# Designing an antibody Fv against an Opitutae repressor

The target is a transcriptional repressor from Opitutae, or possibly one domain of it.

Target sequence: MIAATHSNHPIATVAAATPRTSPLQEARACIRQAKMRITKPRIAIIESLLQHKGPISIERIHHDVGAAVCDLVTVYRCLAAFETLNIVRRSYSHNGTCLYELSLGRDRHYHIVCKACGETERLDYSPVEGVERMLQDRGYTQISHVIEFFGVCAACQKTSSRAHGIKTGKSKRLIVATPSH

Starting Fv: VH: EVQLVESGPALVKPTQTLTLTCSFSGFSLDTSGGGVSWIRQPPGKALEWLALIDYWDEEDYITYSSSLKTRLTISKDTSKSQVVLTMTNMDPVDTATYYCARVPPTEYDDELYFDLWGRGTLVTVSS VL: QPVLTQPPSASGTPGQRVTISCSGSSSNIGASDVSWYQQVPGTAPKLLIYGNNQRPSGVPDRFSGSKSATSASLAISGLQSEDEADYYCAAYDMDLNEDSVFGGGTKLTVL

Structure prediction before any mutation:
């Protein structure tokens, strides 16, 4: 009873203990449906995206994954494939930094980013619904888009107005939101 | 004891369909991450991977060589402990020894390797 | 031609150490574990190394493997006449539709 301890080790099959309904399980199914292999870098990238509530940069993903798992080029390649498969979605920060988040083919969420403080707010509104329906009526499928909003939030407007003296006498100091990283 | 044995015709005419059977014993294809692969070797040339069928999360997953995928079909029959490879439109350049090999269960697919090989079966494609 | 590049031949004398290289790219060796196979002429391949550097039961410890970036190496120390064979590296390639790929093989001659 000694010969097979290395070749059929149960630890490798314990990976199947991942819950089937979890976001990770769902991502694995999407990868397999696309005829792609379930590899250490691909899973580590998904896990990194799951740790964060909003979109993150490629550099943050690579930091979470670790250089021992793969190099930065491999992260780029994985994200490109995942984007084509609608596993992830790309967006941009105010300064043009490319950001990624899990989508798994689900409803799009749009954000507005404050140019001054960097705080991000989710929008419960689809700005492209009519355009997408029109394109579908014209026979297009697999429609995608990239949209990000940028502006100056109310808190930052009040700070700017106080600095210019526009609303003197009634202004109170506002709590400025901490910039996100 | 784990064994794999390839069987099929030794001679096939051009344009015919080749059917090869891998009969295995001593392991099961219902173990997560485990599978069978087909690899061929033309005389005096390098090994060339053809196909894989493995069992994961209670489903079979199949991958084919990108250059040959339109000609290949792999399937399994667990009740007979067999894996079958079908290759259409055979040509003299397909003359090779065809091997089946075991892929043991691994946590990730980038860890996969071929730990046990059949002895191979030579298939000659000639008129 | 083969996605993974190996020297077509290598040689050594009994007792010496020989290394066989396997050159690839970030899409294969850089993204995948490497395995090595020995094929004595007229026989099926036999697994020598998996997981870059792991030996299966029954393979002598004079066989060892290593991987660095996009290259892999098989080392055979204490070379013996029965080591005369063809040697193949293997990996998966994420850019070739997820194929498993083999090197072109290295014919080792024991002088």
């Amino acid at each position: 009873m000694i010969a097979a301890t290395h070749s059929n080790h149960p630890i490798a099959t314990v990976a199947a203990a991942t819950p089937r309904t979890s976001p990770l399980q769902e991502a694995r199914a999407c990868i397999r449906q696309a005829k792609m292999r379930i590899t250490k870098p691909r899973i580590a990238i998904i896990e990194s995206l799951l740790q964060h509530k909003g979109p993150i940069s490629i550099e943050r993903i690579h930091h979470d994954v670790g250089a021992a798992v793969c190099d930065l080029v491999t992260v780029y390649r994985c994200l490109a494939a995942f984007e084509t498969l609608n596993i992830v979605r790309r967006s941009y920060s105010h300064n043009g930094t490319c950001l990624y988040e899990l989508s798994l083919g689900r409803d799009r969420h749009y954000h507005i980013v404050c140019k001054a403080c960097g705080e991000t707010e989710r929008l419960d509104y689809s700005p492209v619904e009519g355009v997408e329906r029109m394109l579908q009526d014209r026979g297009y499928t697999q429609i995608s888009h990239v949209i990000e909003f940028f502006g100056v939030c109310a808190a930052c407007q009040k700070t700017s107005s106080r600095a210019h003296g526009i609303k003197t006498g009634k202004s109170k100091r506002l709590i400025v939101a901490t910039p996100s990283h | 004891e784990v064994q794999l044995v390839e069987s099929g015709p030794a001679l096939v005419k051009p344009t015919q369909t080749l059917t090869l059977t891998c009969s295995f014993s001593g392991f099961s294809l219902d173990t997560s991450g485990g599978g069978v692969s087909w690899i061929r070797q033309p005389p005096g040339k390098a090994l060339e991977w053809l196909a894989l069928i493995d069992y994961w999360d209670e489903e079979d997953y199949i991958t084919y060589s990108s250059s040959l995928k339109t000609r290949l079909t792999i399937s399994k029959d667990t009740s007979k402990s067999q894996v079958v490879l079908t290759m259409t439109n055979m040509d003299p350049v397909d003359t090779a020894t065809y091997y089946c090999a075991r892929v043991p269960p691994t946590e990730y697919d980038d860890e996969l390797y071929f730990d046990l090989w059949g002895r191979g079966t030579l298939v000659t494609v000639s008129s | 031609q083969p996605v993974l590049t190996q020297p077509p031949s290598a040689s050594g004398t009994p007792g010496q150490r020989v290394t066989i290289s396997c050159s690839g790219s970030s899409s294969n060796i850089g993204a995948s574990d490497v395995s090595w196979y020995q094929q004595v002429p007229g026989t099926a391949p036999k697994l020598l190394i998996y997981g870059n550097n792991q030996r299966p039961s029954g393979v002598p410890d004079r066989f060892s493997g290593s991987k660095s970036a996009t290259s892999a190496s098989l080392a055979i120390s204490g070379l013996q006449s029965e080591d005369e064979a063809d040697y193949y590296c293997a990996a998966y390639d994420m850019d070739l539709n997820e194929d498993s790929v083999f090197g072109g093989g290295t014919k080792l001659t024991v002088l």

The site combines helices and loops in two stretches, Arg32 to Ile43 and Ala67 to Cys78, and is rich in positive charge. Antibody residues carry a VH or VL label; unlabelled residues belong to the target. Numbering is sequential along each chain. All structures and binding effects here come from computation rather than experiment.

Each step mutates the current lead, initially the starting Fv, and is compared with it.

## CDR-H3, CDR-H2 and their light-chain neighbours

Step 1. What happens with VH E107Y+E111L and VL M94D?

Prediction: The variant binds more weakly. Beforehand, VL Met94 in CDR-L3 rests against Thr74, while in CDR-H3, VH Glu111 grazes Lys40 and VH Glu107 has no lasting contact. The variant has no reliable pose, so its contacts cannot explain the result.

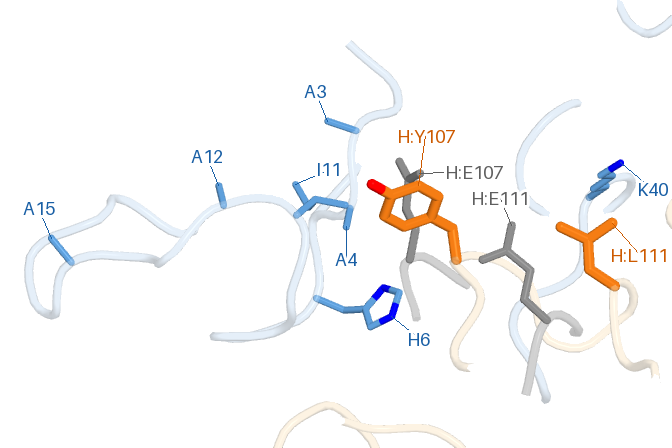
VH E107Y+E111L with target residues including Lys40, with old side chains gray, new ones orange and the target's blue. Dashes in these pictures mark polar contacts in a single prediction; the text goes by what most predictions agree on, which may be fewer bonds.

Step 2. How does VH W56I with VL A31S fare?

Prediction: This pair is predicted to boost binding and becomes the current lead. VH Ile56 in CDR-H2 lies against Arg32, as tryptophan did. VL Ser31 in CDR-L1 brushes Pro41, Val69, Cys70 and Thr74, where alanine had no stable contact. The pose shifts, and VL Met94 gains packing on Pro41 and Arg42. A snugger fit may be responsible, though neither mutation is tested alone.

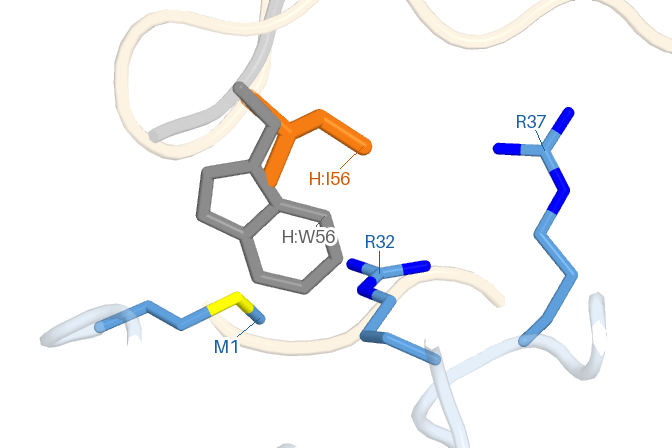
VH W56I with target Arg32 and Arg37, the old binder laid onto the new pose.

Step 3. What follows from VH S32P+D54Q?

Prediction: Binding is expected to diminish. In the current lead, VH Asp54 of CDR-H2 forms a salt bridge with Arg37. Neutral glutamine offers only a hydrogen bond, and VL Glu98 picks up a salt bridge to that arginine. VH position 32, in CDR-H1, stays clear of the target with either residue.

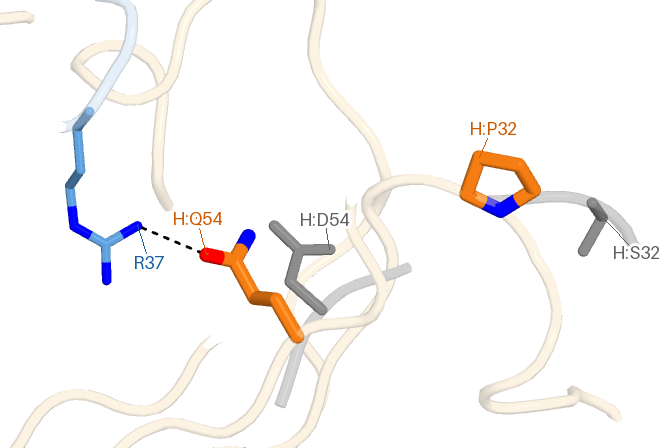
VH S32P+D54Q with target Arg37.

Step 4. What about VH D54Q with VL S100A?

Prediction: This design is predicted to bind more weakly. VH Gln54 now only skims Arg37, and VL Met94 loses Pro41. VL position 100, in CDR-L3, has no lasting contact before or after. Glutamine, common to both setbacks, may be too long for this spot.

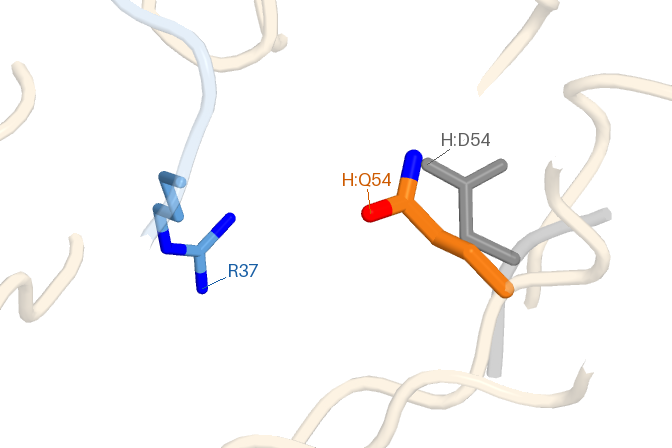
VH D54Q with target Arg37.

Step 5. Where do VH L52H+D54G and VL Y92H take the design?

Prediction: Together they diminish modelled binding. VH Leu52's light touch on Arg37 and VH Asp54's salt bridge both vanish. In CDR-L3, VL Tyr92 packs against Arg37 and Thr39, whereas the smaller histidine just grazes Arg37. The pose shifts, adding a salt bridge from VH Glu111 to Lys40 but costing packing on Arg32, Pro41 and Arg42. Thinning the side chains around Arg37 probably hurts.

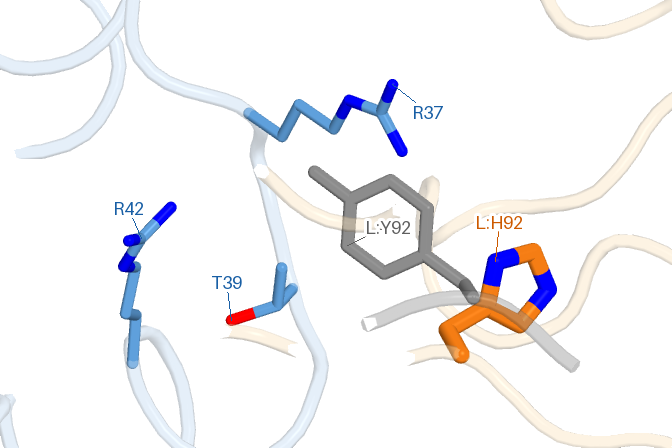
VL Y92H with target Arg37, Thr39 and Arg42.

Step 6. What is the effect of VH L52Y with VL S31T?

Prediction: The Fv is expected to bind more weakly. VH Tyr52 loses leucine's slight contact with Arg37. VL Thr31 settles against Thr74 in place of serine's broader, lighter touch, and VL Met94 leaves Pro41. Either position may have little room for extra bulk.

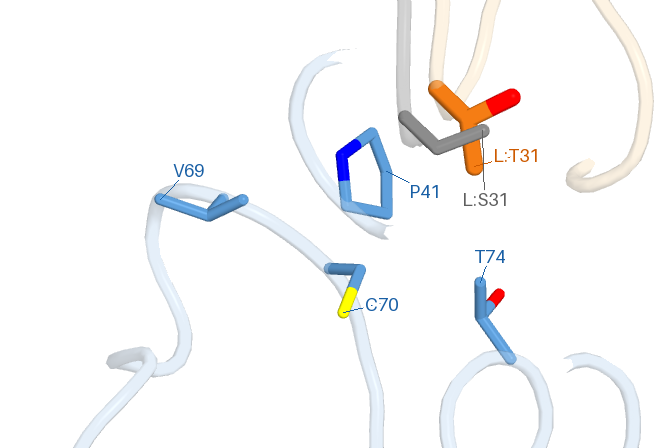
VL S31T with target Pro41, Val69, Cys70 and Thr74.

## CDR-H3 and CDR-L1

Step 7. How does VH Y108R with VL S26L compare?

Prediction: The pair is predicted to diminish binding greatly. In the current lead, VH Tyr108 of CDR-H3 lies across Ile38, Thr39, Lys40 and Ile43, and VL Ser26 of CDR-L1 makes a backbone hydrogen bond with Thr74. No dependable pose emerges for the variant, but arginine beside Lys40 plausibly brings repulsion.

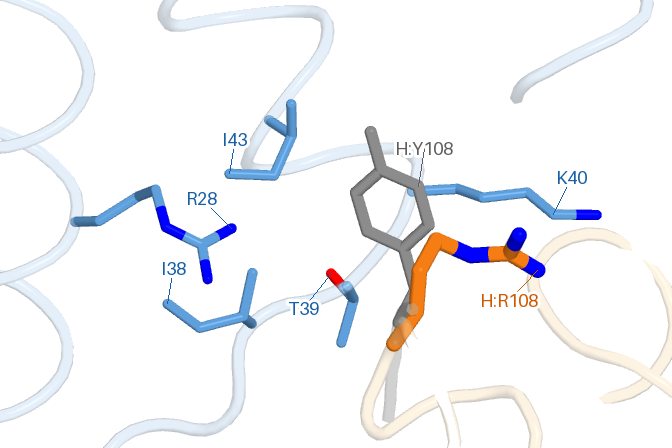
VH Y108R with target Arg28, Ile38, Thr39, Lys40 and Ile43.

Step 8. What comes of VH D57Q+Y108E and VL S31E?

Prediction: Weaker binding is expected. VH Glu108 swaps tyrosine's packing for a salt bridge with Arg28. VL Glu31 pairs with Arg42 and presses on Pro41, Thr74 and Cys78, while VH position 57 in CDR-H2 remains out of contact. The pose moves, and VH Asp109 loses its hydrogen bonds to the Ile38 backbone. New charge pairs apparently cannot repay the lost fit.

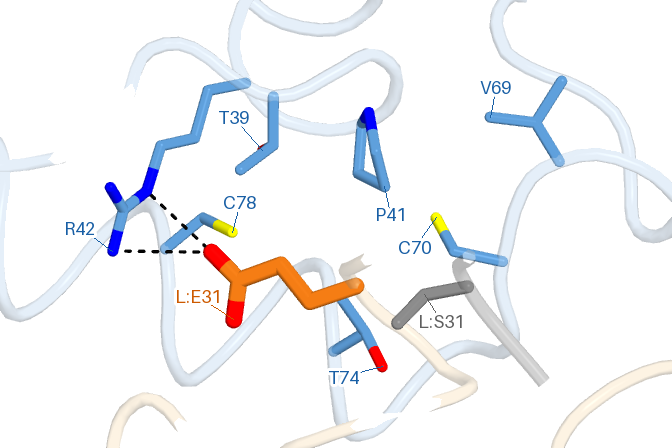
VL S31E with target residues including Pro41, Arg42, Thr74 and Cys78.

Step 9. What results from VH E107Q+Y108D and VL D33S?

Prediction: This variant is predicted to bind far more weakly. It gives up the VH Tyr108 ring and the charge with which VL Asp33, in CDR-L1, pairs with Lys40; VH Glu107 has no regular contact to lose. The first two losses are likely causes, though the new pose is too uncertain to tell.

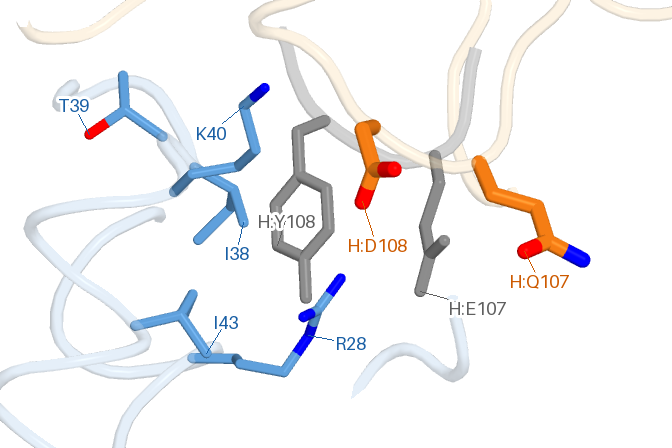
VH E107Q+Y108D with target Arg28, Ile38, Thr39, Lys40 and Ile43, the variant laid onto the earlier pose.

Step 10. What happens with VH E107W and VL S31W+E98Y?

Prediction: Computed binding diminishes sharply, and no trustworthy pose is found. In the current lead, VL Glu98 of CDR-L3 forms a salt bridge with Arg42 and hydrogen-bonds to the Arg37 backbone. Tyrosine cannot supply that charge, and tryptophan may crowd the space around VL Ser31.

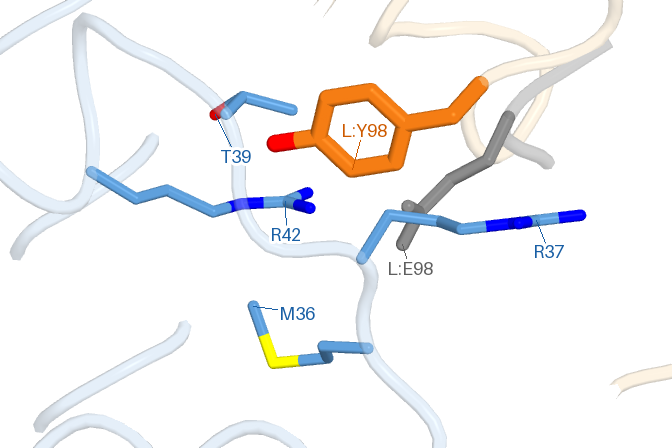
VL E98Y with target Met36, Arg37, Thr39 and Arg42, the variant laid onto the earlier pose.

## CDR-H1 and the loops facing Arg37 and Lys40

Step 11. How does VH S32P+G34M fare?

Prediction: The design is predicted to bind more tightly and becomes the current lead. Neither CDR-H1 position holds a contact with the target before or after, so contacts do not explain this. The loop may stiffen, but VH Pro32 also appears in step 3 and cannot be credited alone.

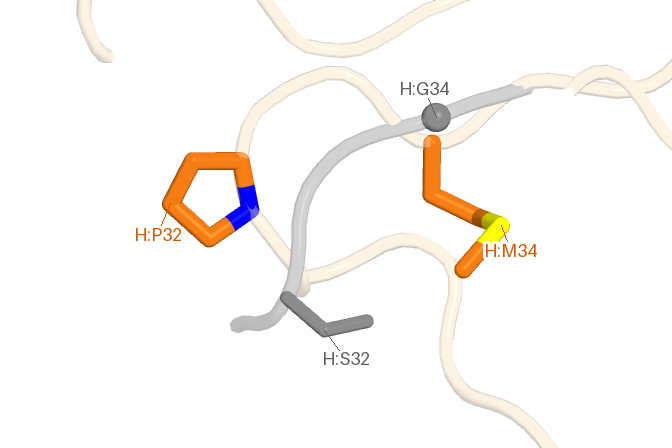
VH S32P+G34M, the old binder laid onto the new pose, with no target residue close enough to draw.

Step 12. What about VH D54N+Y61F with VL G30L?

Prediction: These mutations are predicted to boost binding, and all three join the current lead. VH Asn54 replaces the Arg37 salt bridge with a hydrogen bond while keeping aspartate's size. In CDR-H2, VH Phe61 spreads over Arg32, Lys35, Met36 and Arg37, where tyrosine covers only Arg32. In CDR-L1, VL Leu30 turns a glancing contact into packing on Cys70. VH Leu52 and VH Thr63 also close in on Arg37, and VL Ser26 hydrogen-bonds to Asp71. Broader packing may outweigh the lost charge.

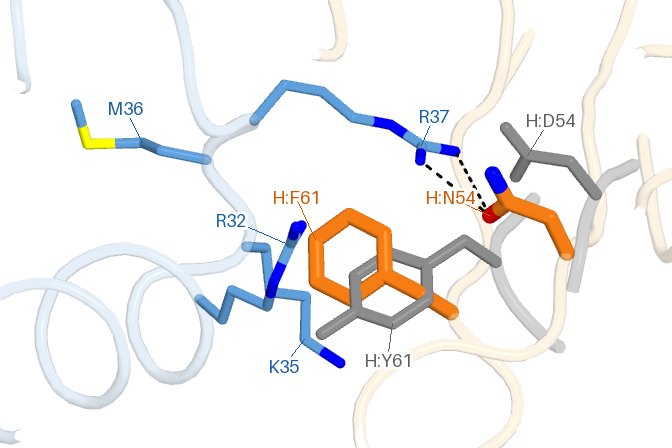
VH D54N+Y61F with target Arg32, Lys35, Met36 and Arg37.

Step 13. What follows from VH L52G+D57I and VL Y92R?

Prediction: Much weaker binding is expected. VH Gly52 loses leucine's packing on Arg37, and VH Ile57 loses the salt bridge that aspartate by now makes with Arg32. VL Arg92 leaves Thr39 and sets a positive charge against Arg37, which loses its hydrogen bond to VH Asn54 and its salt bridge to VH Asp109. Repulsion and lost packing probably both contribute.

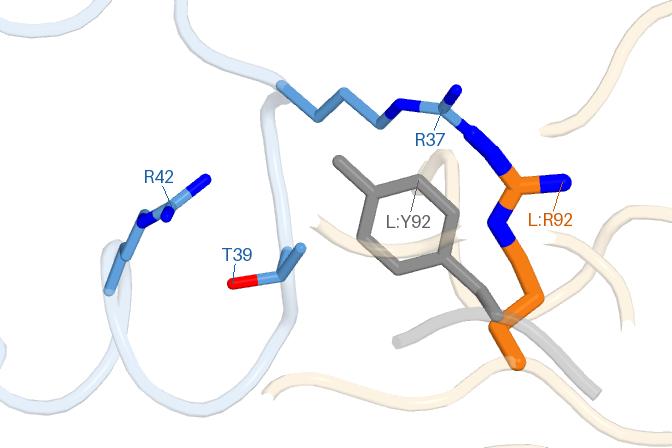
VL Y92R with target Arg37, Thr39 and Arg42.

Step 14. What is the effect of VH D110E with VL L30K+E98I?

Prediction: The combination greatly diminishes modelled binding. VH Glu110 in CDR-H3 keeps aspartate's contacts with Thr39 and Lys40, so suspicion falls on the light chain. VL Ile98 drops the Arg42 salt bridge, and VL Lys30 only brushes Cys70 and its neighbours. The salt bridge from VL Asp33 to Lys40 also disappears.

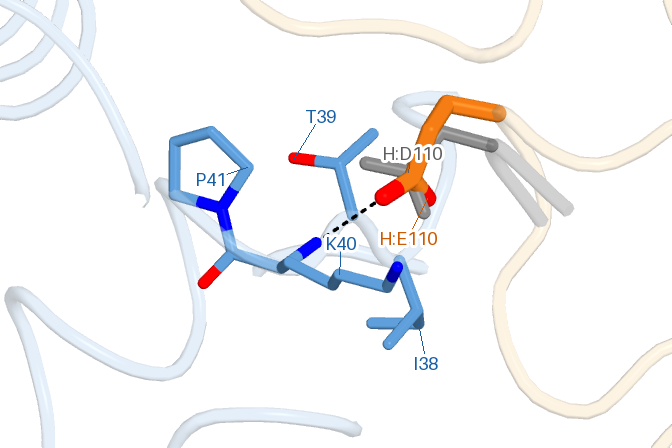
VH D110E with target Ile38, Thr39, Lys40 and Pro41.

Step 15. How does VH Y108R with VL S26M compare?

Prediction: This Fv is predicted to bind far more weakly. VH Arg108 touches Ile38 and Lys40 but gives up tyrosine's Thr39 and Ile43 contacts, and its charge sits close to that of Lys40. VL Met26 still meets Asp71, without serine's hydrogen bond. Since both acids and arginine at VH 108 accompany predicted losses, the ring itself probably matters.

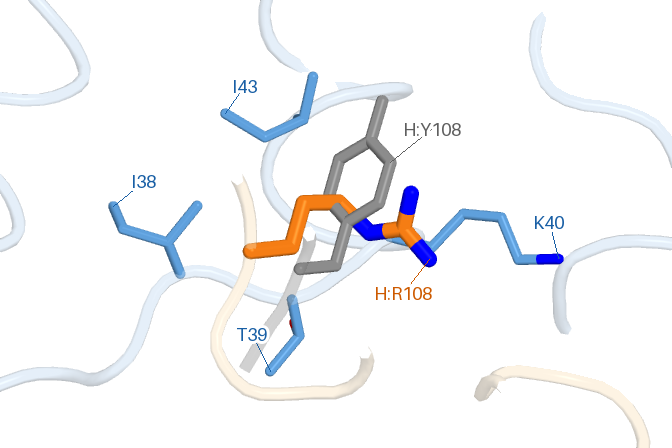
VH Y108R with target Ile38, Thr39, Lys40 and Ile43.

## The interface as a whole

The best design comes from step 12 and carries VH S32P+G34M+D54N+W56I+Y61F and VL G30L+A31S. It is predicted to bind far more tightly than the starting Fv, with moderate confidence in the modelled interface.

Final Fv: VH: EVQLVESGPALVKPTQTLTLTCSFSGFSLDTPGMGVSWIRQPPGKALEWLALINYIDEEDFITYSSSLKTRLTISKDTSKSQVVLTMTNMDPVDTATYYCARVPPTEYDDELYFDLWGRGTLVTVSS VL: QPVLTQPPSASGTPGQRVTISCSGSSSNILSSDVSWYQQVPGTAPKLLIYGNNQRPSGVPDRFSGSKSATSASLAISGLQSEDEADYYCAAYDMDLNEDSVFGGGTKLTVL

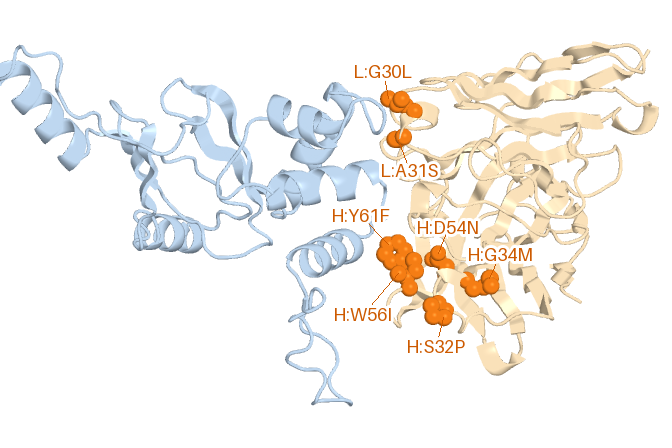
The final complex, with the target pale blue, the binder pale orange and side chains that differ from the start as orange spheres.

The predictions favor acids facing the target's positive charges: VH Asp57 at Arg32, VH Asp109 at Arg32 and Arg37, VL Asp33 at Lys40, VL Glu98 at Arg42 and VL Asp95 at Arg77. VH Asp109 and VH Asp110 also hold the target's backbone, although VH Asp109 and VL Asp95 are never varied.

They equally favor close packing: aromatic rings at VH 61, VH 108 and VL 92, and aliphatic side chains at VH 52, VH 56, VL 30 and VL 94. Short polar residues suit VH 54, VL 26 and VL 31.

Because mutations arrive in groups, individual preferences remain inferences. The patterns to avoid are positive charge beside Arg37 or Lys40, removing the acids that pair with Lys40 and Arg42, enlarging VL Ser31, and trading the VH Tyr108 ring for a charge of either sign.